Researcher: The target is methylglyoxal synthase, and the binder is a nanobody.

Target sequence: MKTIALVAHDKQKVNMAEWANKNRAILGKYNLVGTEGTCETVNSVTGLNIDPLGHGPDGGDIVIANEVLQGNIDLIIFMIDVRTPHGHEHDIQTLLRICVLKNVPIALNKRSAELMFSSEMMKEKD

Starting nanobody: DVQLVESGGGLVQPGGSLRLSCAASESISGIDGLAWYRQGPGEQRELVAVINNKGNTLYADSVKGRFTISRDNAKNMVYLLMSNLRPEDTAVYYCNRFSEEPWGQGTQVTVSS

Structure prediction before any mutation:
């Protein structure tokens, strides 16, 4: 496991930043990628170096899904906002199906991310 | 461990302003991220604002443009200036290191006519 994708809808970016800051020692062991807005927000207050994958605000989910298909992402934290209609629900469903196909773990909320990061798989020696 | 104590809450009318203060028991110049949180009645605690040691800030969408976090390392103080207050801002406000629990007693802010 080498690469973790971090993605948050706008209203979830503060939750992502808080979670990432709490877990930055573990996250620092991995290559970190994410959507442009998530990278800007989280990097600014945590000091992490998350690399942007997508260009433009509307295409991030598709870019992430393509990277999963290519075998370039090993784990995804995707903090979804379910209260704001955004018209990209099909893109999220596509990402989920691809994660199932490629057997890539995905957390859709902060609680799931916390459980994943308590796992021995995240504490891998090397 | 640094102790952080909140003050400055009170009752205010909609559209009003308050300045919350957070006093630290020791120097904060070495503390990277400092944050304000709030918890409304029956709600989960939420992050309101963060300021790091470089002065970078992050705000919850609900308070952007209305609230300003600042830190005064010489006085060991963190501040939250709240402007254009709304009833939805009614909560107990807590100051802590960014991403840390537990928190103190907090300071109550009530926005009501």
């Amino acid at each position: 496991m080498k690469t973790i994708a971090l993605v948050a809808h706008d209203k979830q970016k503060v939750n992502m930043a808080e979670w990432a800051n709490k877990n930055r020692a573990i996250l620092g062991k991995y290559n970190l990628v994410g959507t442009e807005g998530t990278c800007e927000t989280v990097n600014s207050v945590t000091g992490l170096n998350i690399d942007p994958l997508g260009h433009g605000p509307d295409g991030g989910d598709i870019v992430i899904a393509n990277e999963v298909l290519q075998g370039n992402i090993d784990l995804i934290i995707f903090m979804i906002d379910v209260r704001t209609p955004h018209g990209h629900e099909h893109d999220i469903q596509t990402l989920l199906r691809i994660c199932v196909l490629k057997n890539v773990p995905i957390a859709l909320n902060k609680r799931s991310a916390e459980l994943m990061f308590s796992s021995e798989m995240m504490k891998e020696k090397d | 461990d640094v102790q952080l104590v909140e003050s400055g809450g009170g009752l205010v009318q909609p559209g009003g302003s308050l300045r919350l203060s957070c006093a630290a028991s020791e120097s904060i110049s070495g503390i990277d991220g400092l944050a304000w949180y709030r918890q409304g009645p029956g709600e989960q605690r939420e992050l309101v604002a963060v300021i790091n040691n470089k002065g970078n800030t992050l705000y919850a969408d609900s308070v952007k443009g209305r609230f300003t976090i600042s830190r005064d390392n010489a006085k060991n103080m963190v501040y939250l200036l709240m402007s254009n207050l709304r009833p939805e801002d009614t909560a107990v406000y807590y100051c802590n290191r960014f991403s840390e629990e537990p928190w103190g007693q907090g300071t109550q802010v009530t926005v009501s006519s």

Where does it sit?

Modeller: On a mostly helical patch, where the target's E18, N21, K22 and R24 lie near S44 and V45. All structures and binding effects here are computed, not measured. Nanobody numbering is sequential. Swaps are always in the binder, and the partners they touch are the target's. Each mutant is compared with the baseline, the best design so far, and is discarded unless it replaces it.

Researcher: Take G to S at position 30, N to G at 56 and L to A at 58. In CDR1, G30 has no stable partner. In CDR2, N56 hydrogen-bonds to S44's backbone, and L58 rests against V14, T41 and V45.

Modeller: Computed binding goes up, making this the baseline. S30 stays free, G56 grazes S44 and V45, and A58 keeps V45. The pose shifts: the binder's L47 meets E18, and its N52 trades S44 for hydrogen bonds to N21 and V45's backbone. Smaller side chains may allow this reseating, though no swap is isolated.

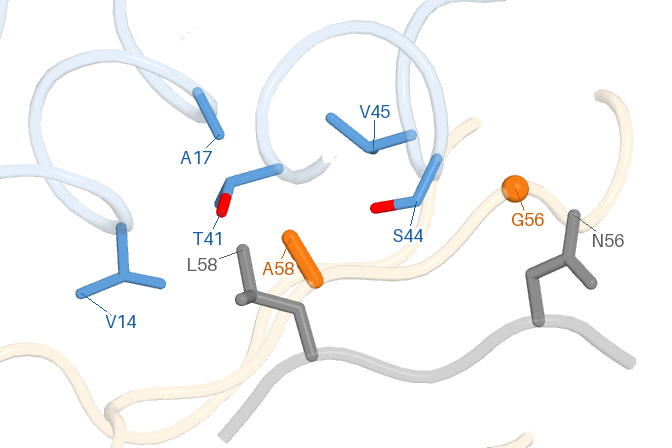
L to A at 58 and N to G at 56 near V14, T41, S44 and V45, with old side chains gray, new ones orange and target residues blue. These views use one predicted model apiece and draw its polar contacts as dashes; the text follows the consensus of the predictions, so the two can differ.

Researcher: What about D to S at 32, N to F at 53 and G to S at 56? D32 forms a salt bridge with R24, and N53 hydrogen-bonds to it.

Modeller: Computed binding goes down sharply, with no reliable pose. Disrupting the polar grip on R24 could explain it, but so could enlarging G56.

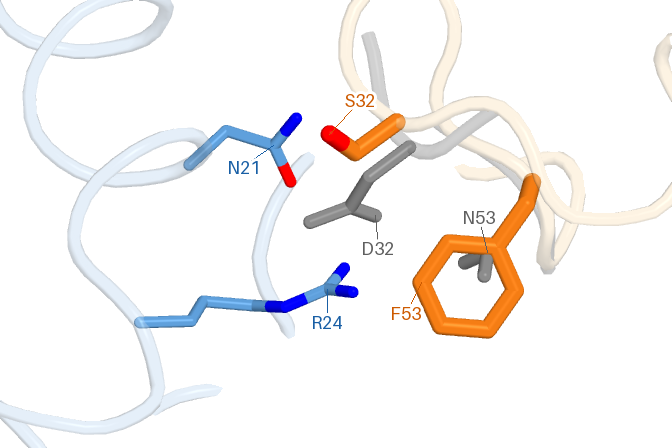
D to S at 32 and N to F at 53, with N21 and R24.

Researcher: And N to Y at position 52? N52 bonds to N21 and V45's backbone while nestling against V45.

Modeller: Computed binding goes far down. The nanobody docks differently, with Y52 against H90, Q93 and R97 and hydrogen-bonded to T94. The ring probably cannot fit where the small amide sits.

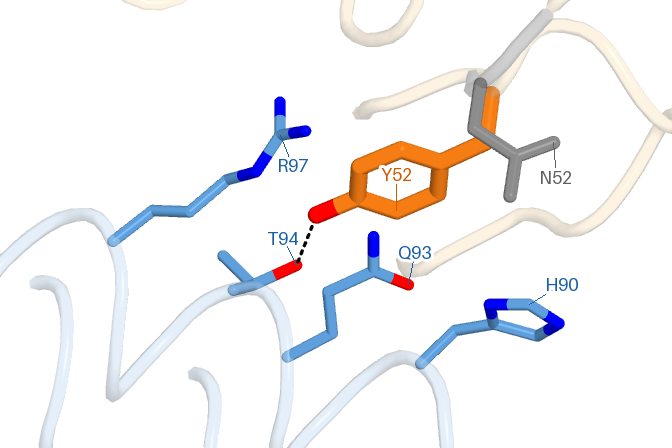
N to Y at 52, with H90, Q93, T94 and R97.

Researcher: A to M at position 35, in CDR1? A35 just brushes E18.

Modeller: It sends computed binding steeply down, leaving the placement uncertain. Methionine may be too long for the space beside E18.

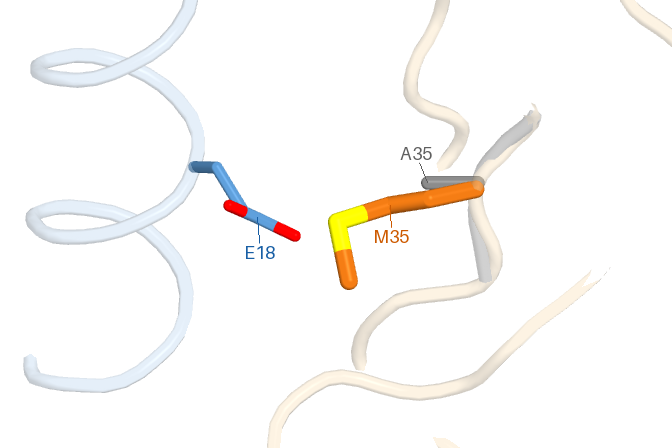
A to M at 35, beside E18.

Researcher: F to L at position 98, in CDR3? F98 lies against E18 and K22.

Modeller: Computed binding goes down heavily, and no convincing pose emerges. Leucine is nonpolar like phenylalanine, and the contacts don't explain the loss.

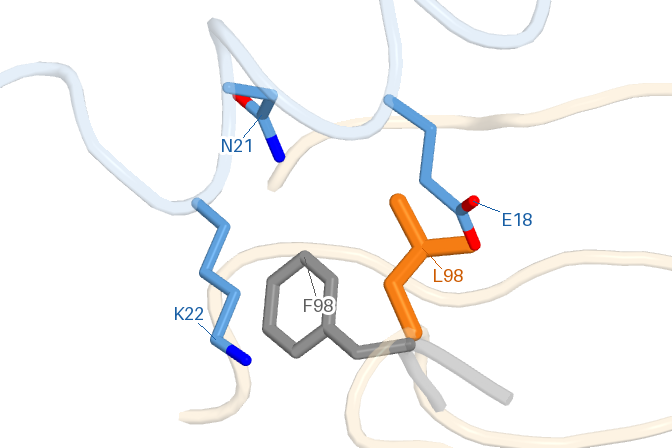
F to L at 98, with E18, N21 and K22.

Researcher: T to V at position 57? T57's backbone hydrogen-bonds with S44 and V45.

Modeller: Computed binding holds steady, so T57 stays. Valine keeps those bonds, presumably because they use the binder's main chain and need no threonine hydroxyl.

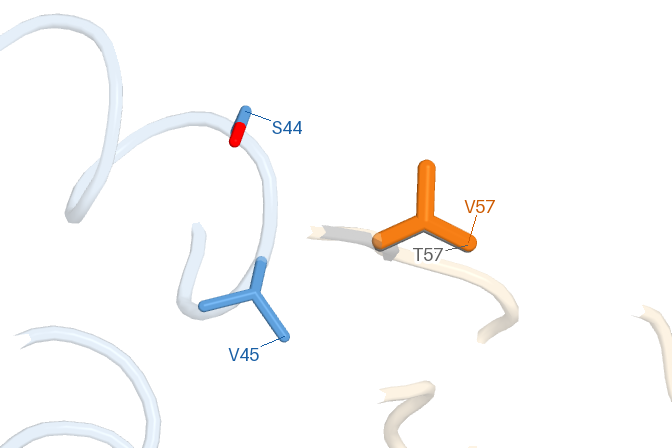
T to V at 57, with S44 and V45.

Researcher: V to A at 50, G to L at 56 and F to Y at 98? V50, in CDR2, leans on V45, G56 skims it, and F98 meets E18 and K22.

Modeller: Down goes computed binding, by a wide margin, without a dependable pose. Alanine may cover V45 poorly, or leucine may crowd it.

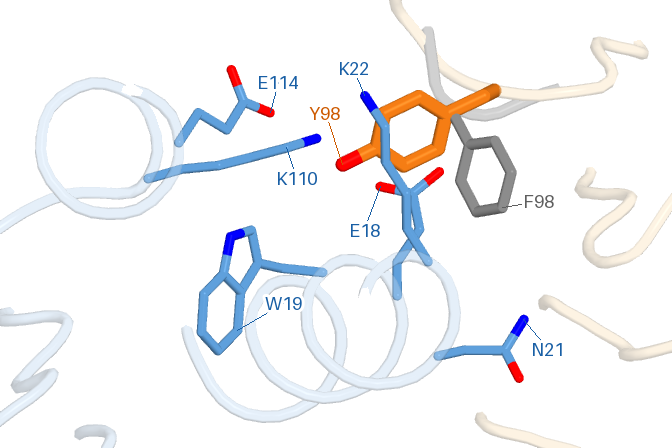
F to Y at 98, near E18, N21 and K22.

Researcher: V to I at 50, G to T at 56 and Y to S at 59? The first two border V45, while Y59 grazes V14.

Modeller: Computed binding goes down severely, and the docking is unresolved. Added bulk around V45 is a plausible cause, though the swaps can't be separated.

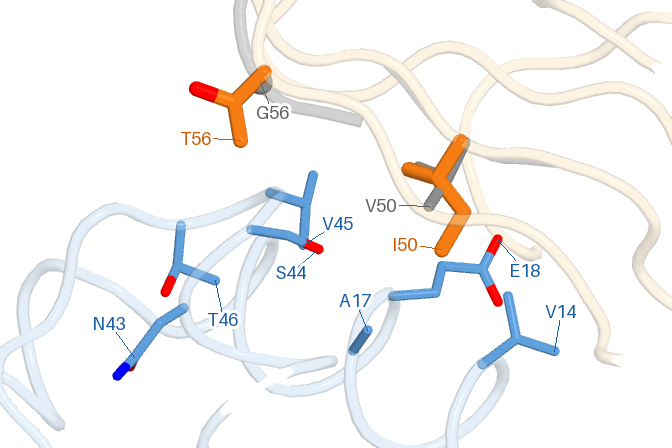
V to I at 50 and G to T at 56, near V14, S44 and V45.

Researcher: D to N at 32, Y to V at 59 and F to Y at 98? These face R24, V14, and E18 with K22, respectively.

Modeller: Computed binding is essentially unchanged, and the baseline stands. N32 hydrogen-bonds to R24 and N21, and V59 still brushes V14. Y98 keeps the ring's contacts and bonds to N21, while N52 loses its bond there. Neutral hydrogen bonds can apparently replace the salt bridge in this combination.

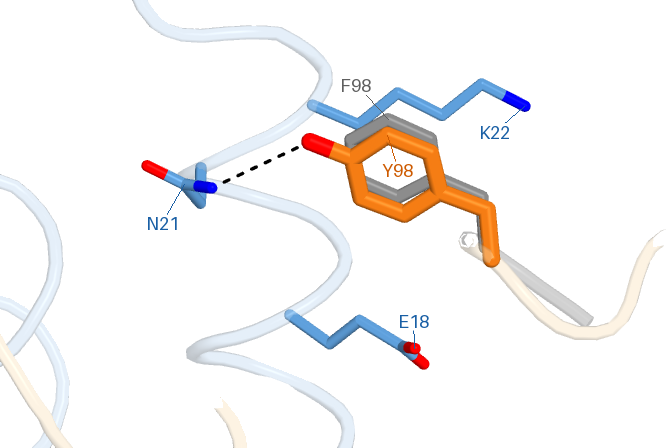
F to Y at 98, with E18, N21 and K22.

Researcher: G to Q at 56, Y to K at 59 and F to M at 98? G56 lightly touches S44 and V45, Y59 skims V14, and F98 lies on E18 and K22.

Modeller: This mutant takes computed binding far down and has no trustworthy pose. Filling position 56 is again a suspect, but either companion could contribute.

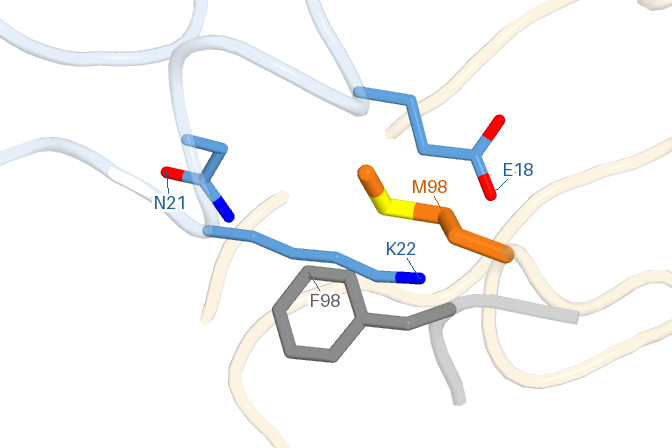
F to M at 98, near E18, N21 and K22.

Researcher: N to I at position 52, which links N21 and V45?

Modeller: Computed binding goes down sharply, with no settled placement. Isoleucine is similar in size, but its side chain cannot hydrogen-bond, which likely matters here.

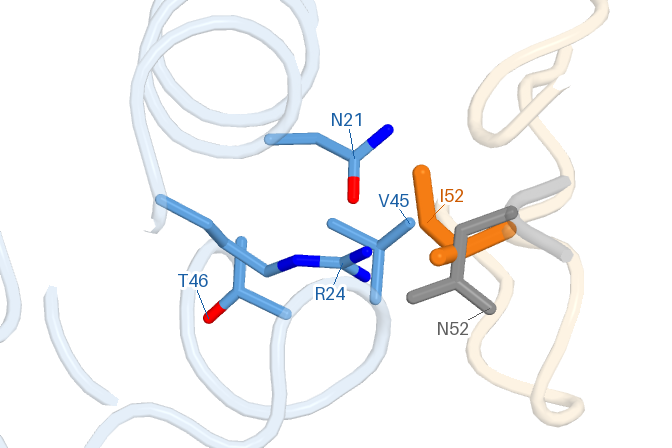
N to I at 52, with N21, R24 and V45.

Researcher: A to F at 35, V to Y at 50 and G to Y at 56? A35 sits by E18, the others by V45.

Modeller: Computed binding goes a long way down, and the pose is uncertain. These rings probably overfill spaces that hold small residues.

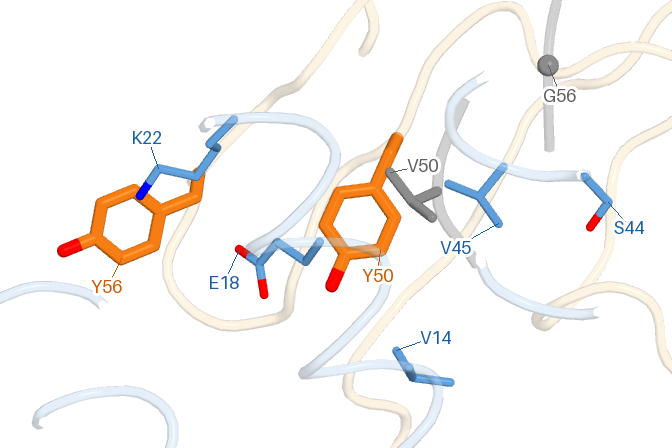
V to Y at 50 and G to Y at 56, near E18, S44 and V45.

Researcher: N to S at 52, T to D at 57 and S to I at 99? N52 and T57 both bond to V45, and S99 grazes E18 and K110.

Modeller: No clear pose survives as computed binding goes down steeply. Serine may be too short to span N21 and V45, though it isn't tested alone.

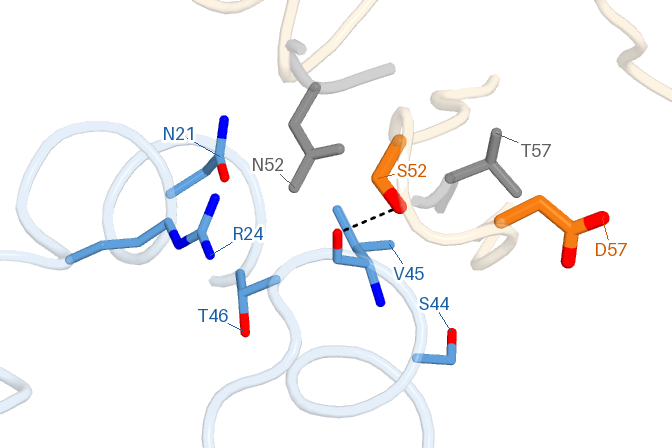
N to S at 52 and T to D at 57, with N21, S44 and V45.

Researcher: N to Q at position 52, keeping an amide between N21 and V45?

Modeller: Computed binding goes down greatly, without a credible pose. An extra methylene seemingly misplaces the amide, so reach appears to matter alongside polarity.

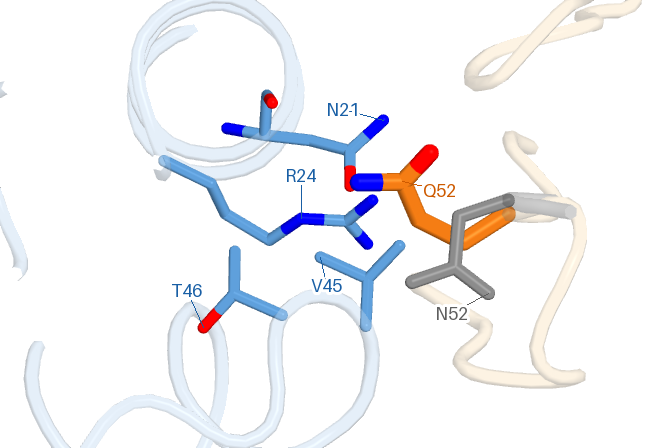
N to Q at 52, with N21, R24 and V45.

Researcher: G to N at position 56, restoring the starting residue where glycine skims S44 and V45?

Modeller: Computed binding goes far down, and the placement becomes unreliable. Asparagine fits the starting pose, so the shifted one may need glycine's small size or backbone freedom.

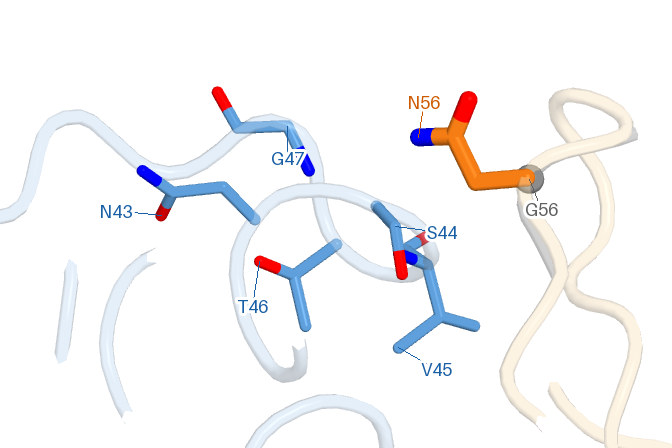
G to N at 56, near S44, V45 and T46.

Researcher: F to D at position 98, where the ring meets E18 and K22?

Modeller: Computed binding goes up, and this becomes the baseline. D98 rests against K22, whose positive charge may suit it. Yet it also approaches the like-charged E18, and the binder's N53 loses its bond to R24, so the contacts don't fully explain the gain.

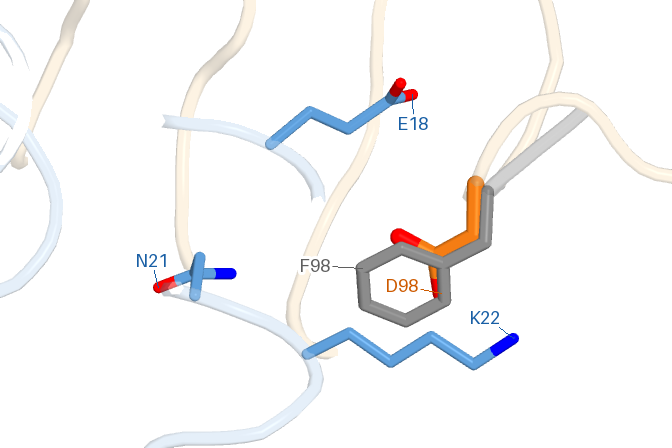
F to D at 98, with E18, N21 and K22.

Researcher: N to W at position 52, still bonded to N21 and V45?

Modeller: A large loss: computed binding goes down, with no firm pose. The indole is probably too bulky to reproduce asparagine's bonds.

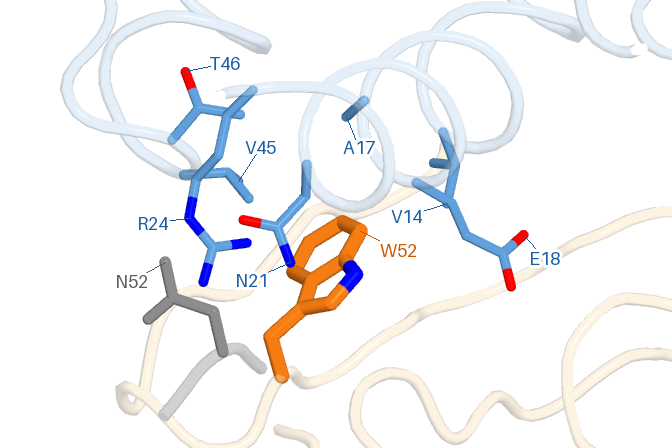
N to W at 52, near N21, R24 and V45.

Researcher: S to D at position 29, a CDR1 residue without a lasting partner?

Modeller: Computed binding stays level, so S29 remains. Aspartate finds no partner either, which likely makes its charge unimportant.

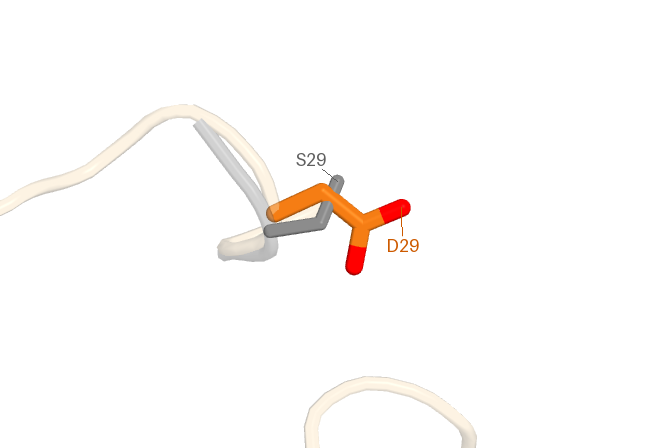
S to D at 29, with no target residue close enough to draw.

Researcher: G to R at 56, A to R at 58 and Y to L at 59? G56 and A58 adjoin V45, and Y59 brushes V14.

Modeller: Computed binding goes down drastically, leaving no reliable docking. Long, charged arginines likely suit this close, partly nonpolar contact poorly.

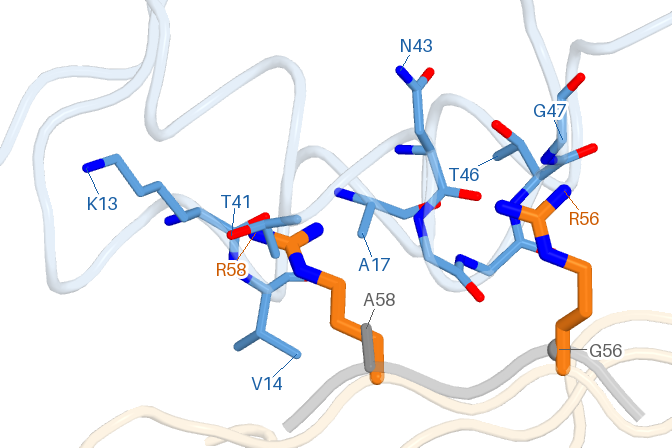
A to R at 58 and G to R at 56, near V14, T41, S44 and V45.

Researcher: Which design is best overall, and what does this target want?

Modeller: The one carrying S30, G56, A58 and D98, with better computed binding than the start and a confidently predicted interface.

Final nanobody: DVQLVESGGGLVQPGGSLRLSCAASESISSIDGLAWYRQGPGEQRELVAVINNKGGTAYADSVKGRFTISRDNAKNMVYLLMSNLRPEDTAVYYCNRDSEEPWGQGTQVTVSS

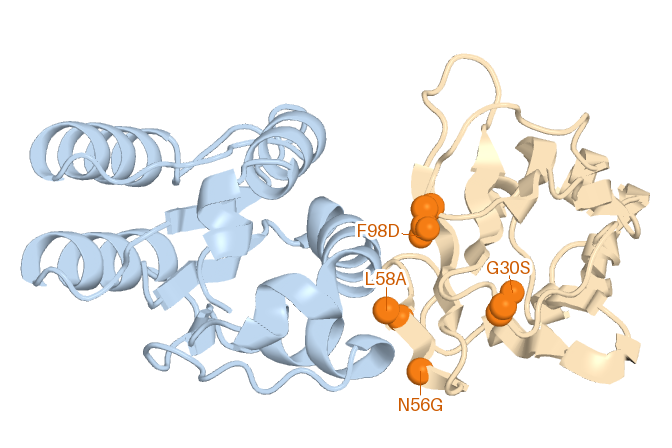
The whole final complex, with the target pale blue, the binder pale orange and side chains that differ from the start as orange spheres.

Modeller: The predictions favor a compact CDR2: asparagine at 52 linking the target's N21 and V45, glycine at 56, a backbone at 57 that bonds to S44, and alanine at 58 against V45. Binder position 32 suits a polar partner for R24 and N21. At 98, aspartate beside K22 does best, for uncertain reasons. The binder's framework also takes part, with Y37 bonding to E18, L47 covering V14 and E18, and Q44 bonding to R83, although its D61 sits near the target's like-charged D10. The predictions argue against replacing N52, enlarging A35 or G56, putting leucine at 98, or crowding the target's V45.